The starting design is a nanobody (VHH) that sits against a largely helical surface of Speckle-type POZ protein, touching it with all three CDR loops and part of its framework.

Target sequence: MVNFLYTRRSPRMDEMAIEMLKIAEKYKLEELKLIATKSLLSSLNVENACEYLEKSEMYSAKVLKEFVIRYIYLNAKEVVKSEKWSRIVTLYPLLLARIFNVAVDID

Starting design: QVQLAESGGGLVQPGGSLRLSCSASGGTDFIFDMGWYRQAPGKQRELVASIFNNENGNTNYADSVKGRFTISRDNVEKRVYLEMNNLKPEDTAVYYCNAYTIEPDYWGQGTQVTVSS

Predicted complex (target, then binder):
Amino acid sequence: MVNFLYTRRSPRMDEMAIEMLKIAEKYKLEELKLIATKSLLSSLNVENACEYLEKSEMYSAKVLKEFVIRYIYLNAKEVVKSEKWSRIVTLYPLLLARIFNVAVDID
Amino acid sequence: QVQLAESGGGLVQPGGSLRLSCSASGGTDFIFDMGWYRQAPGKQRELVASIFNNENGNTNYADSVKGRFTISRDNVEKRVYLEMNNLKPEDTAVYYCNAYTIEPDYWGQGTQVTVSS
Repeated sequence: MVNFLYTRRSPRMDEMAIEMLKIAEKYKLEELKLIATKSLLSSLNVENACEYLEKSEMYSAKVLKEFVIRYIYLNAKEVVKSEKWSRIVTLYPLLLARIFNVAVDID
Repeated sequence: QVQLAESGGGLVQPGGSLRLSCSASGGTDFIFDMGWYRQAPGKQRELVASIFNNENGNTNYADSVKGRFTISRDNVEKRVYLEMNNLKPEDTAVYYCNAYTIEPDYWGQGTQVTVSS
């Protein structure tokens, strides 16, 4: 429970976790990818959800992607107001379709 | 494998209160969020409230329960509570605890809440 008991989050920690995700994908380090994923999920919020969704796609972070999709579905009223929502709609229409499928419980 | 244990349902008069409890035990799965769903006869199961396992511990509520219901979590015990106040007949339903992991998703057996005069 280190991440919950000793949480001191800063923007630099989030940037480091994203770089860790990138490195983990480049070198196929699945344990590192999970560590980065858990760190990012700890800091996930309505303002960064769209960015984290995009990064999950860029770095093939399947676990991160699935949880961020659920987060977006459950927080949709706030997430659709975020500045980066239009980026998802425009550049990632298949991810948008995936969010809808989760919302209506269709695989 | 996560096991969910629910308690706290029952029969209550309109305007009354109930407190639902759900504990998660077993398994090593990462639980992303926990919450409560309800299903009334002839209706689809709907989200009542959820709470995320993130730094904010942010919560979500169905519009119909906002201001009346409060979800909370004890992270040490992996337990969630639903404080239900000012209960109305339309709150009558089977309430299900849910713990979300990617695969599998875990559900409790359901607990009946009946609001009747």

All structures here are computed, and each outcome is judged from the modelled interface rather than measured. Numbering runs sequentially along each chain, not by an antibody scheme.

In CDR1, F30 and F32 meet target L41, and F32 also reaches target L44, F67 and Y71. CDR2 lays F52 against target Y71 and L74, while CDR3 covers target F67 with Y100 and I102. Target R70 forms a salt bridge with binder D33 and hydrogen bonds with binder Y37 and N98. All swaps are in the binder.

## Trial 1

Q: Should I expect E55R/I102L to boost binding?

A: Yes, a boost is predicted. In CDR2, R55 keeps the backbone hydrogen bond to target S42 but gives up contact with target R9. In CDR3, L102 reaches target V63 as well as F67, so leucine may fit this nonpolar patch better. Neither swap can be credited alone, and both carry forward.

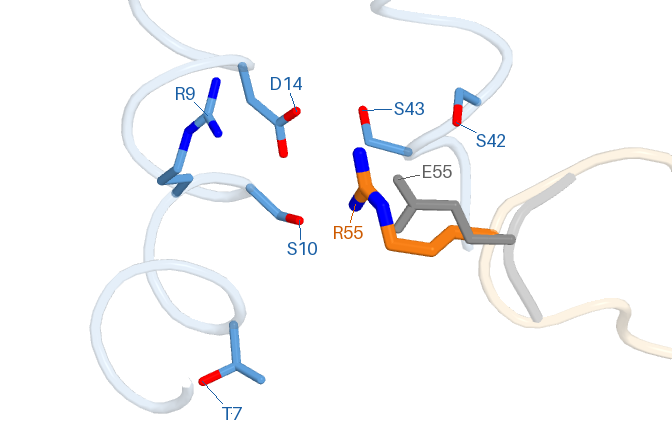
E55R near target R9, S42 and S43, with the old side chain gray, the new one orange and target residues blue. Each close-up shows one of several predicted models, with close polar atoms joined by dashes; the text counts only contacts that most of the models share.

## Trial 2

Q: Is binding lost with F30E/Y100I?

A: Yes, predicted binding declines. Position 30 trades packing against target L41 and F67 for a salt bridge with K38. I100 still meets target F67 and R70, but binder F32 loses target L44, R70 and Y71. The new charge pair may not repay the lost packing. Neither swap is kept.

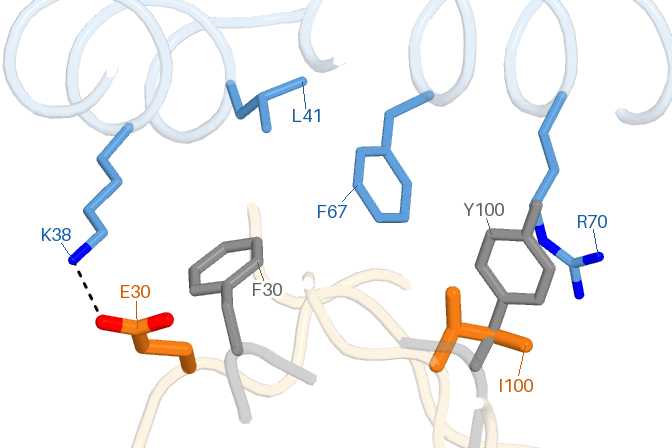
F30E/Y100I with target K38, L41, F67 and R70.

## Trial 3

Q: How would you characterise the effect of F52Y/Y100D on binding?

A: Very unfavourable: predicted binding suffers badly. F52 lies against target Y71 and L74, and Y100 against F67 and R70, but the variant cannot be placed reliably. Its contacts therefore cannot show which swap is responsible, and both are dropped.

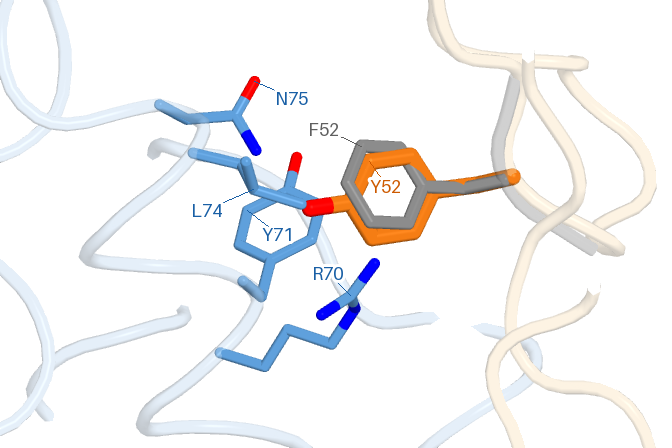
F52Y, laid onto the earlier design's pose, with target R70, Y71, L74 and N75.

## Trial 4

Q: Should I expect Y100L to boost binding?

A: No, expect a steep decline. With leucine replacing the CDR3 tyrosine that covers target F67 and R70, the model finds no dependable binding position. Being hydrophobic is apparently not enough here, and Y100 stays.

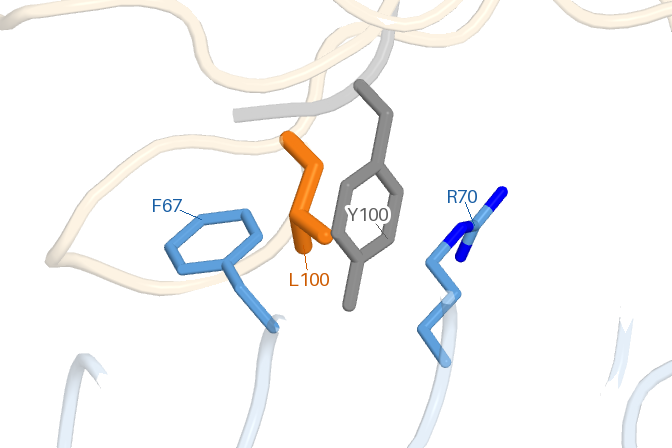
Y100L beside target F67 and R70.

## Trial 5

Q: Is binding lost with D33L?

A: No, the prediction is a gain. This CDR1 position exchanges its salt bridge with target R70 for packing against the same residue. Binder Y100 gains a hydrogen bond to R70, though binder F32 and N58 shed some contacts. Arginine has a hydrocarbon stem beneath its charged tip, which may suit leucine. D33L carries forward.

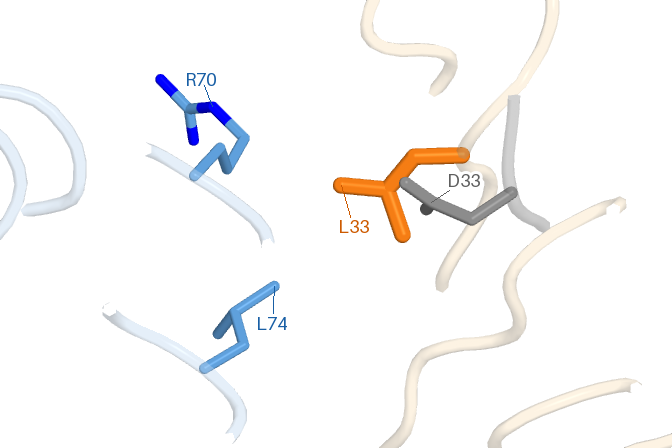
D33L beside target R70 and L74.

## Trial 6

Q: What effect does Y100R have on binding?

A: A strongly unfavourable one, by prediction. R100 still lies against target F67 and R70, but loses tyrosine's hydrogen bond and brings a positive charge close to R70. Binder F32 also loses target L44. These changes plausibly hurt in this version of the loop, and Y100 stays.

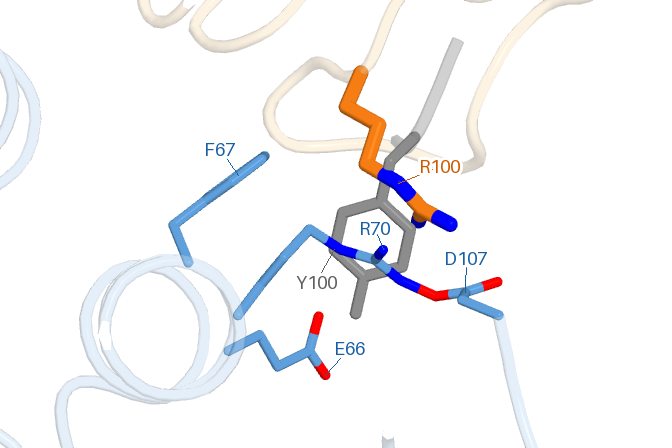
Y100R with target E66, F67, R70 and D107.

## Trial 7

Q: Should I expect N58T to strengthen binding?

A: Yes, stronger binding is predicted. In CDR2, threonine touches and hydrogen-bonds to target Y71 just as asparagine does, while binder Y100 loses its hydrogen bond to target R70. The contacts do not explain the gain. N58T joins the best design so far.

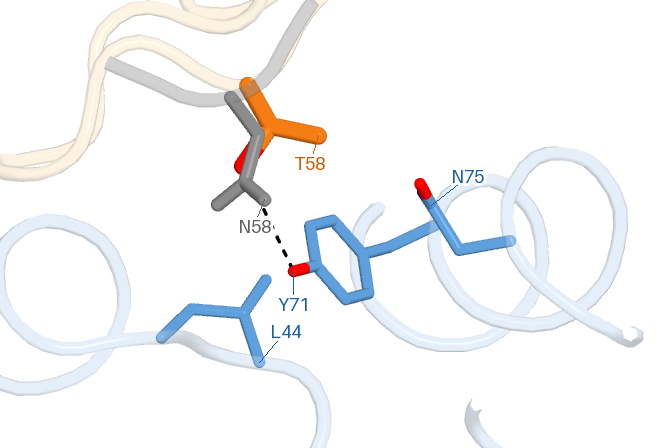
N58T with target L44, Y71 and N75.

## Trial 8

Q: Is binding lost with F32I?

A: Yes, predicted binding falls sharply. The CDR1 ring sits among target L41, L44 and F67, and the isoleucine variant has no trustworthy placement. A smaller, branched side chain probably cannot fill this hydrophobic patch as well. F32 stays.

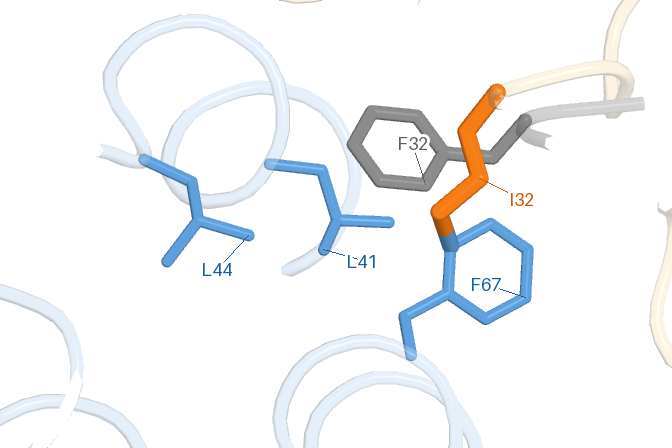
F32I among target L41, L44 and F67.

## Trial 9

Q: How would you characterise the effect of L33R/Y100W?

A: Very unfavourable: modelled binding suffers greatly. Position 33 moves from target R70 to L74, perhaps because the arginines repel. W100 adds target L74 to F67 and R70, and binder D105 gains a salt bridge with R70. Added contacts need not make a better design, and neither swap is kept.

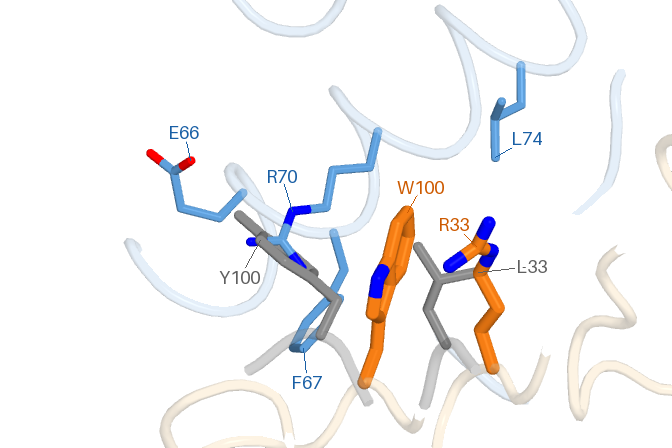
L33R/Y100W with target E66, F67, R70 and L74.

## Trial 10

Q: Should I expect T58I to boost binding?

A: No, expect a large decline. Isoleucine lacks the hydroxyl that lets threonine hydrogen-bond to target Y71, and the modelled complex becomes uncertain. Since both asparagine and threonine are accommodated, this site seems to prefer a small polar residue. T58 stays.

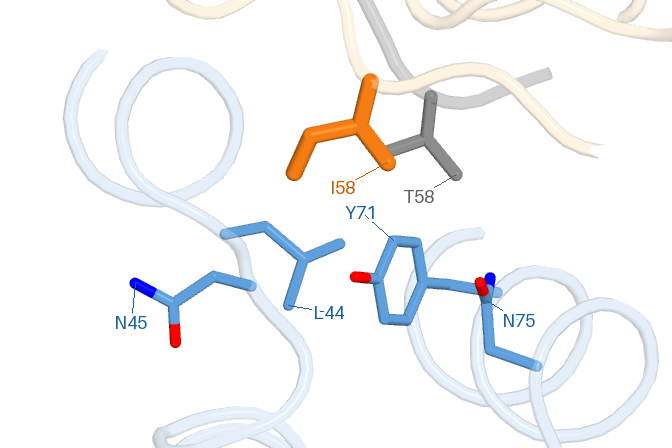
T58I with target L44, N45, Y71 and N75.

## Trial 11

Q: Is binding lost with F52Y alone?

A: Yes, predicted binding drops steeply. Tyrosine keeps contact with target Y71 and adds hydrogen bonding to the target backbone at F67 and Y71. However, it loses target L74, and binder F32 loses target L44. Making room for the hydroxyl may disturb the hydrophobic fit. F52 stays.

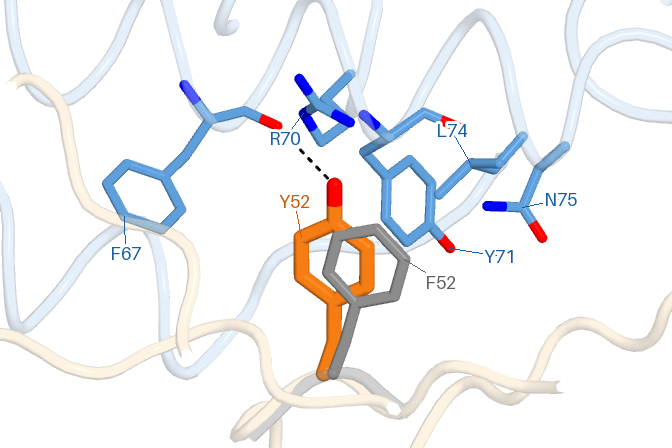
F52Y with target F67, R70, Y71, L74 and N75.

## Trial 12

Q: What effect does Y100R/T101G have on binding?

A: A favourable one: predicted binding improves. R100 rests against target F67 and R70 despite the like charge, and position 101 only grazes F67 before and after. The new contacts are in CDR1: D29 gains a backbone hydrogen bond with target K38, and F32 leaves target L44 while gaining K38 and V63. Binder T58 loses its hydrogen bond to target Y71.

Y100R alone fares badly in trial 6, so glycine's flexibility may let the binder settle differently. That remains an inference, since T101G is never tried alone and position 58 has also changed. Both swaps carry forward.

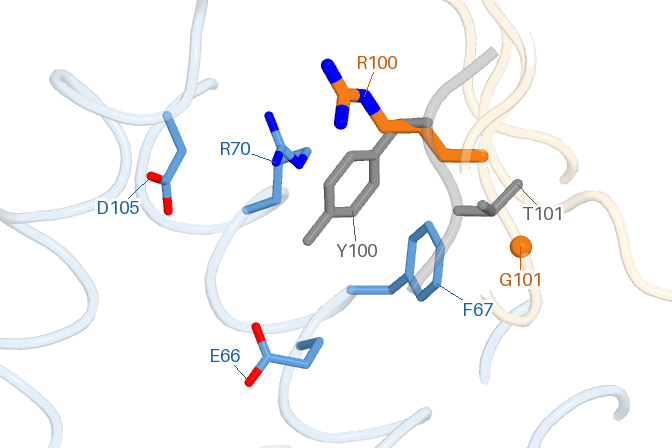
Y100R/T101G with target E66, F67, R70 and D105.

## Trial 13

Q: Should I expect F30E/F32I to improve binding?

A: No, expect a sharp decline. F30 lies against target L34 and K38, whereas E30 hardly reaches K38. I32 keeps target L41 and F67 but loses K38 and V63, and binder D29 loses its hydrogen bond. Removing both rings probably leaves this surface poorly covered. Neither swap is kept.

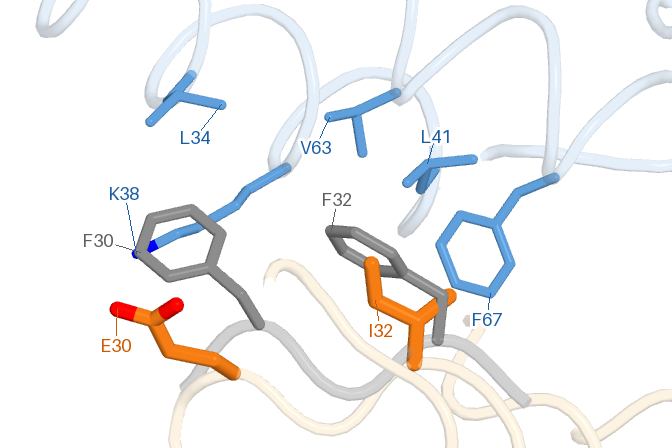
F30E/F32I with target L34, K38, L41, V63 and F67.

## Trial 14

Q: Is binding lost with R100W?

A: Yes, a large loss is predicted. Tryptophan removes the like charge beside target R70 but no longer meets F67. Binder D29, F32 and L102 also lose contact with target K38, V63 and L34, respectively. The bulky ring may shift how the binder sits, and R100 stays.

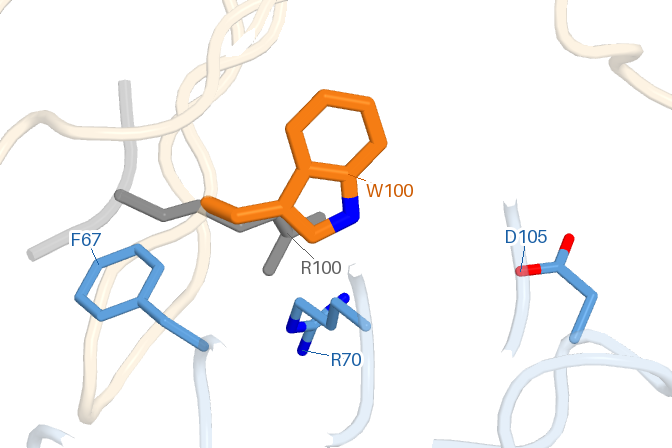
R100W with target F67, R70 and D105.

## Trial 15

Q: How would you characterise the effect of L33N?

A: Very unfavourable: predicted binding is much weaker. Leucine now touches target F67 and R70, while asparagine keeps only R70. Binder D29, F32 and N54 lose contacts too, although binder T58 regains its hydrogen bond and binder D105 pairs with target R70. Together with trial 5, this suggests that position 33 needs nonpolar surface. L33 stays.

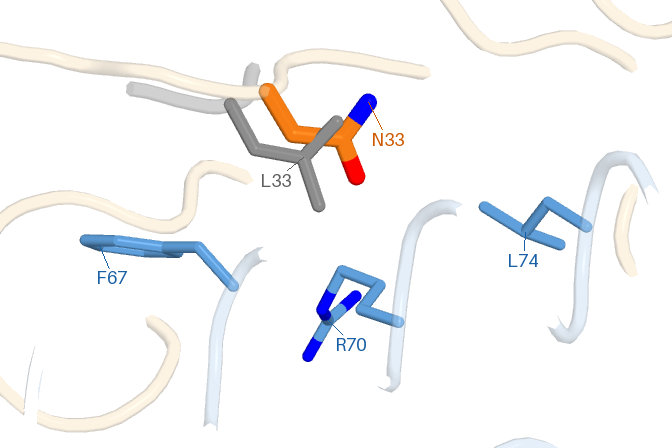
L33N with target F67, R70 and L74.

## Trial 16

Q: Should I expect R100H/D105E to boost binding?

A: No, expect a decline. H100 keeps contact with target F67 and R70 without the like charge. But binder position 105, which has no steady partner as aspartate, now brings a negative charge near the target's own D105. Binder D29 and F32 lose target K38 and V63, respectively. Either swap could be responsible, and both are dropped.

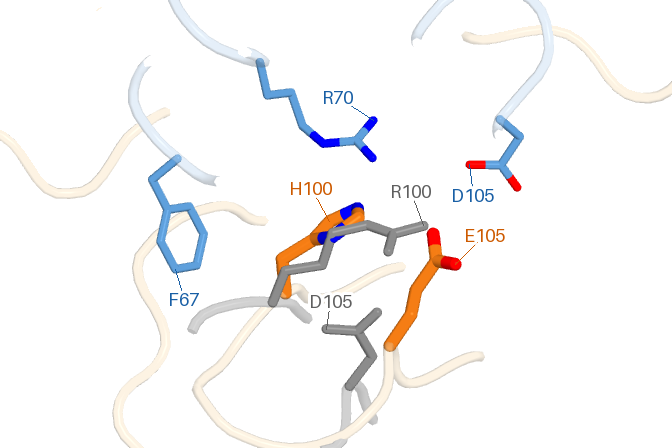
R100H/D105E with target F67, R70 and D105.

## Trial 17

Q: Is binding lost with N53D?

A: No, predicted binding is roughly preserved. Either residue at this CDR2 position only skims target L41 and S42, so the added charge probably has little to act on. The best design so far keeps N53.

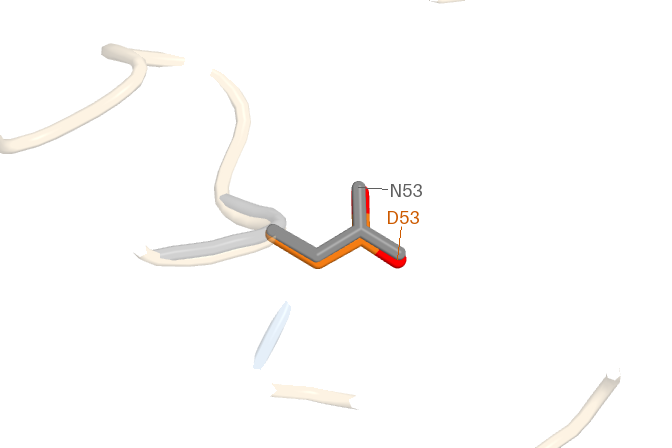
N53D, with no target residue near enough to be drawn.

## Trial 18

Q: What effect does N54T have on binding?

A: A very unfavourable one: computed binding suffers heavily. In CDR2, N54 touches target S42 and hydrogen-bonds to the backbone of L44, whereas threonine only brushes this stretch, probably for lack of reach. Binder F32 also loses target V63, though binder T58 regains its bond to target Y71. N54 stays.

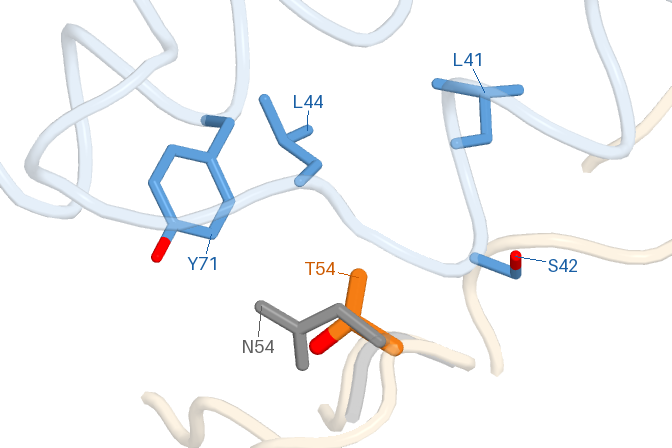
N54T with target L41, S42, L44 and Y71.

## Trial 19

Q: Should I expect G101E to boost binding?

A: No, expect a decline. Both residues make only glancing contact with target F67, yet binder D29, F32 and L102 lose target K38, V63 and L34, respectively. The effect looks indirect, consistent with glycine allowing a useful CDR3 shape. G101 stays.

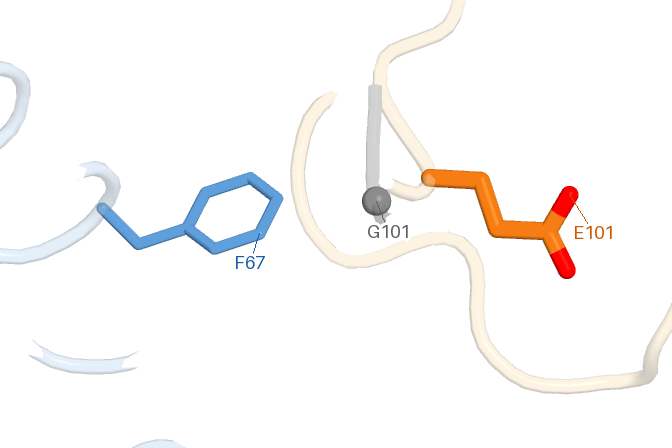
G101E beside target F67.

## The final design

The best design overall comes from trial 12. It carries D33L/E55R/N58T/Y100R/T101G/I102L and is predicted to bind far better than the start, with a confidently modelled interface.

Final sequence: QVQLAESGGGLVQPGGSLRLSCSASGGTDFIFLMGWYRQAPGKQRELVASIFNNRNGTTNYADSVKGRFTISRDNVEKRVYLEMNNLKPEDTAVYYCNARGLEPDYWGQGTQVTVSS

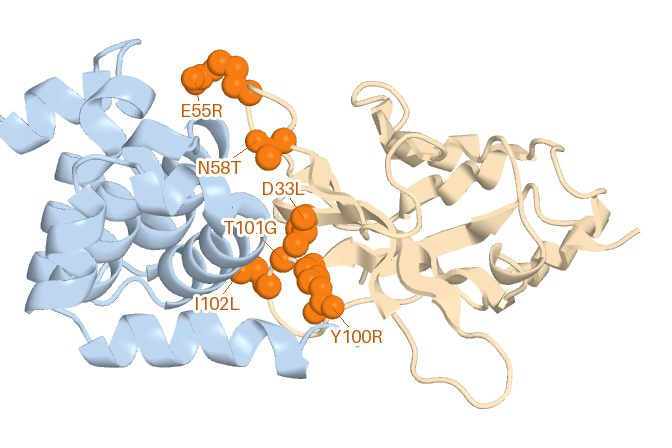
The whole final complex, with the target pale blue, the binder pale orange and side chains that differ from the start as orange spheres.

## What this target wants

The predictions favour hydrophobic cover along the target's helices. Binder F30 covers target L34 and K38, F32 spans K38, L41, V63 and F67, and F52 meets Y71 and L74. Leucine suits binder position 33, against target F67 and R70, better than aspartate or asparagine does. Binder L102 adds packing with target L34 and V63, though its benefit is not separated from that of R55.

Polar contacts complete the interface. The predictions favour asparagine at binder position 54, reaching the backbone of target L44, and a small polar threonine at 58, beside target Y71. Binder R55 bonds through its backbone to target S42, and framework N60 bonds to target L74 and N75. In CDR3, arginine at 100 is favoured only in the company of glycine at 101.

The models argue against removing the CDR1 rings, adding a hydroxyl at binder position 52, shortening 54, or placing isoleucine at 58 or leucine or tryptophan at 100. Avoid assuming that a new salt bridge or hydrogen bond will repay lost packing, because on this target that trade is repeatedly predicted to weaken binding.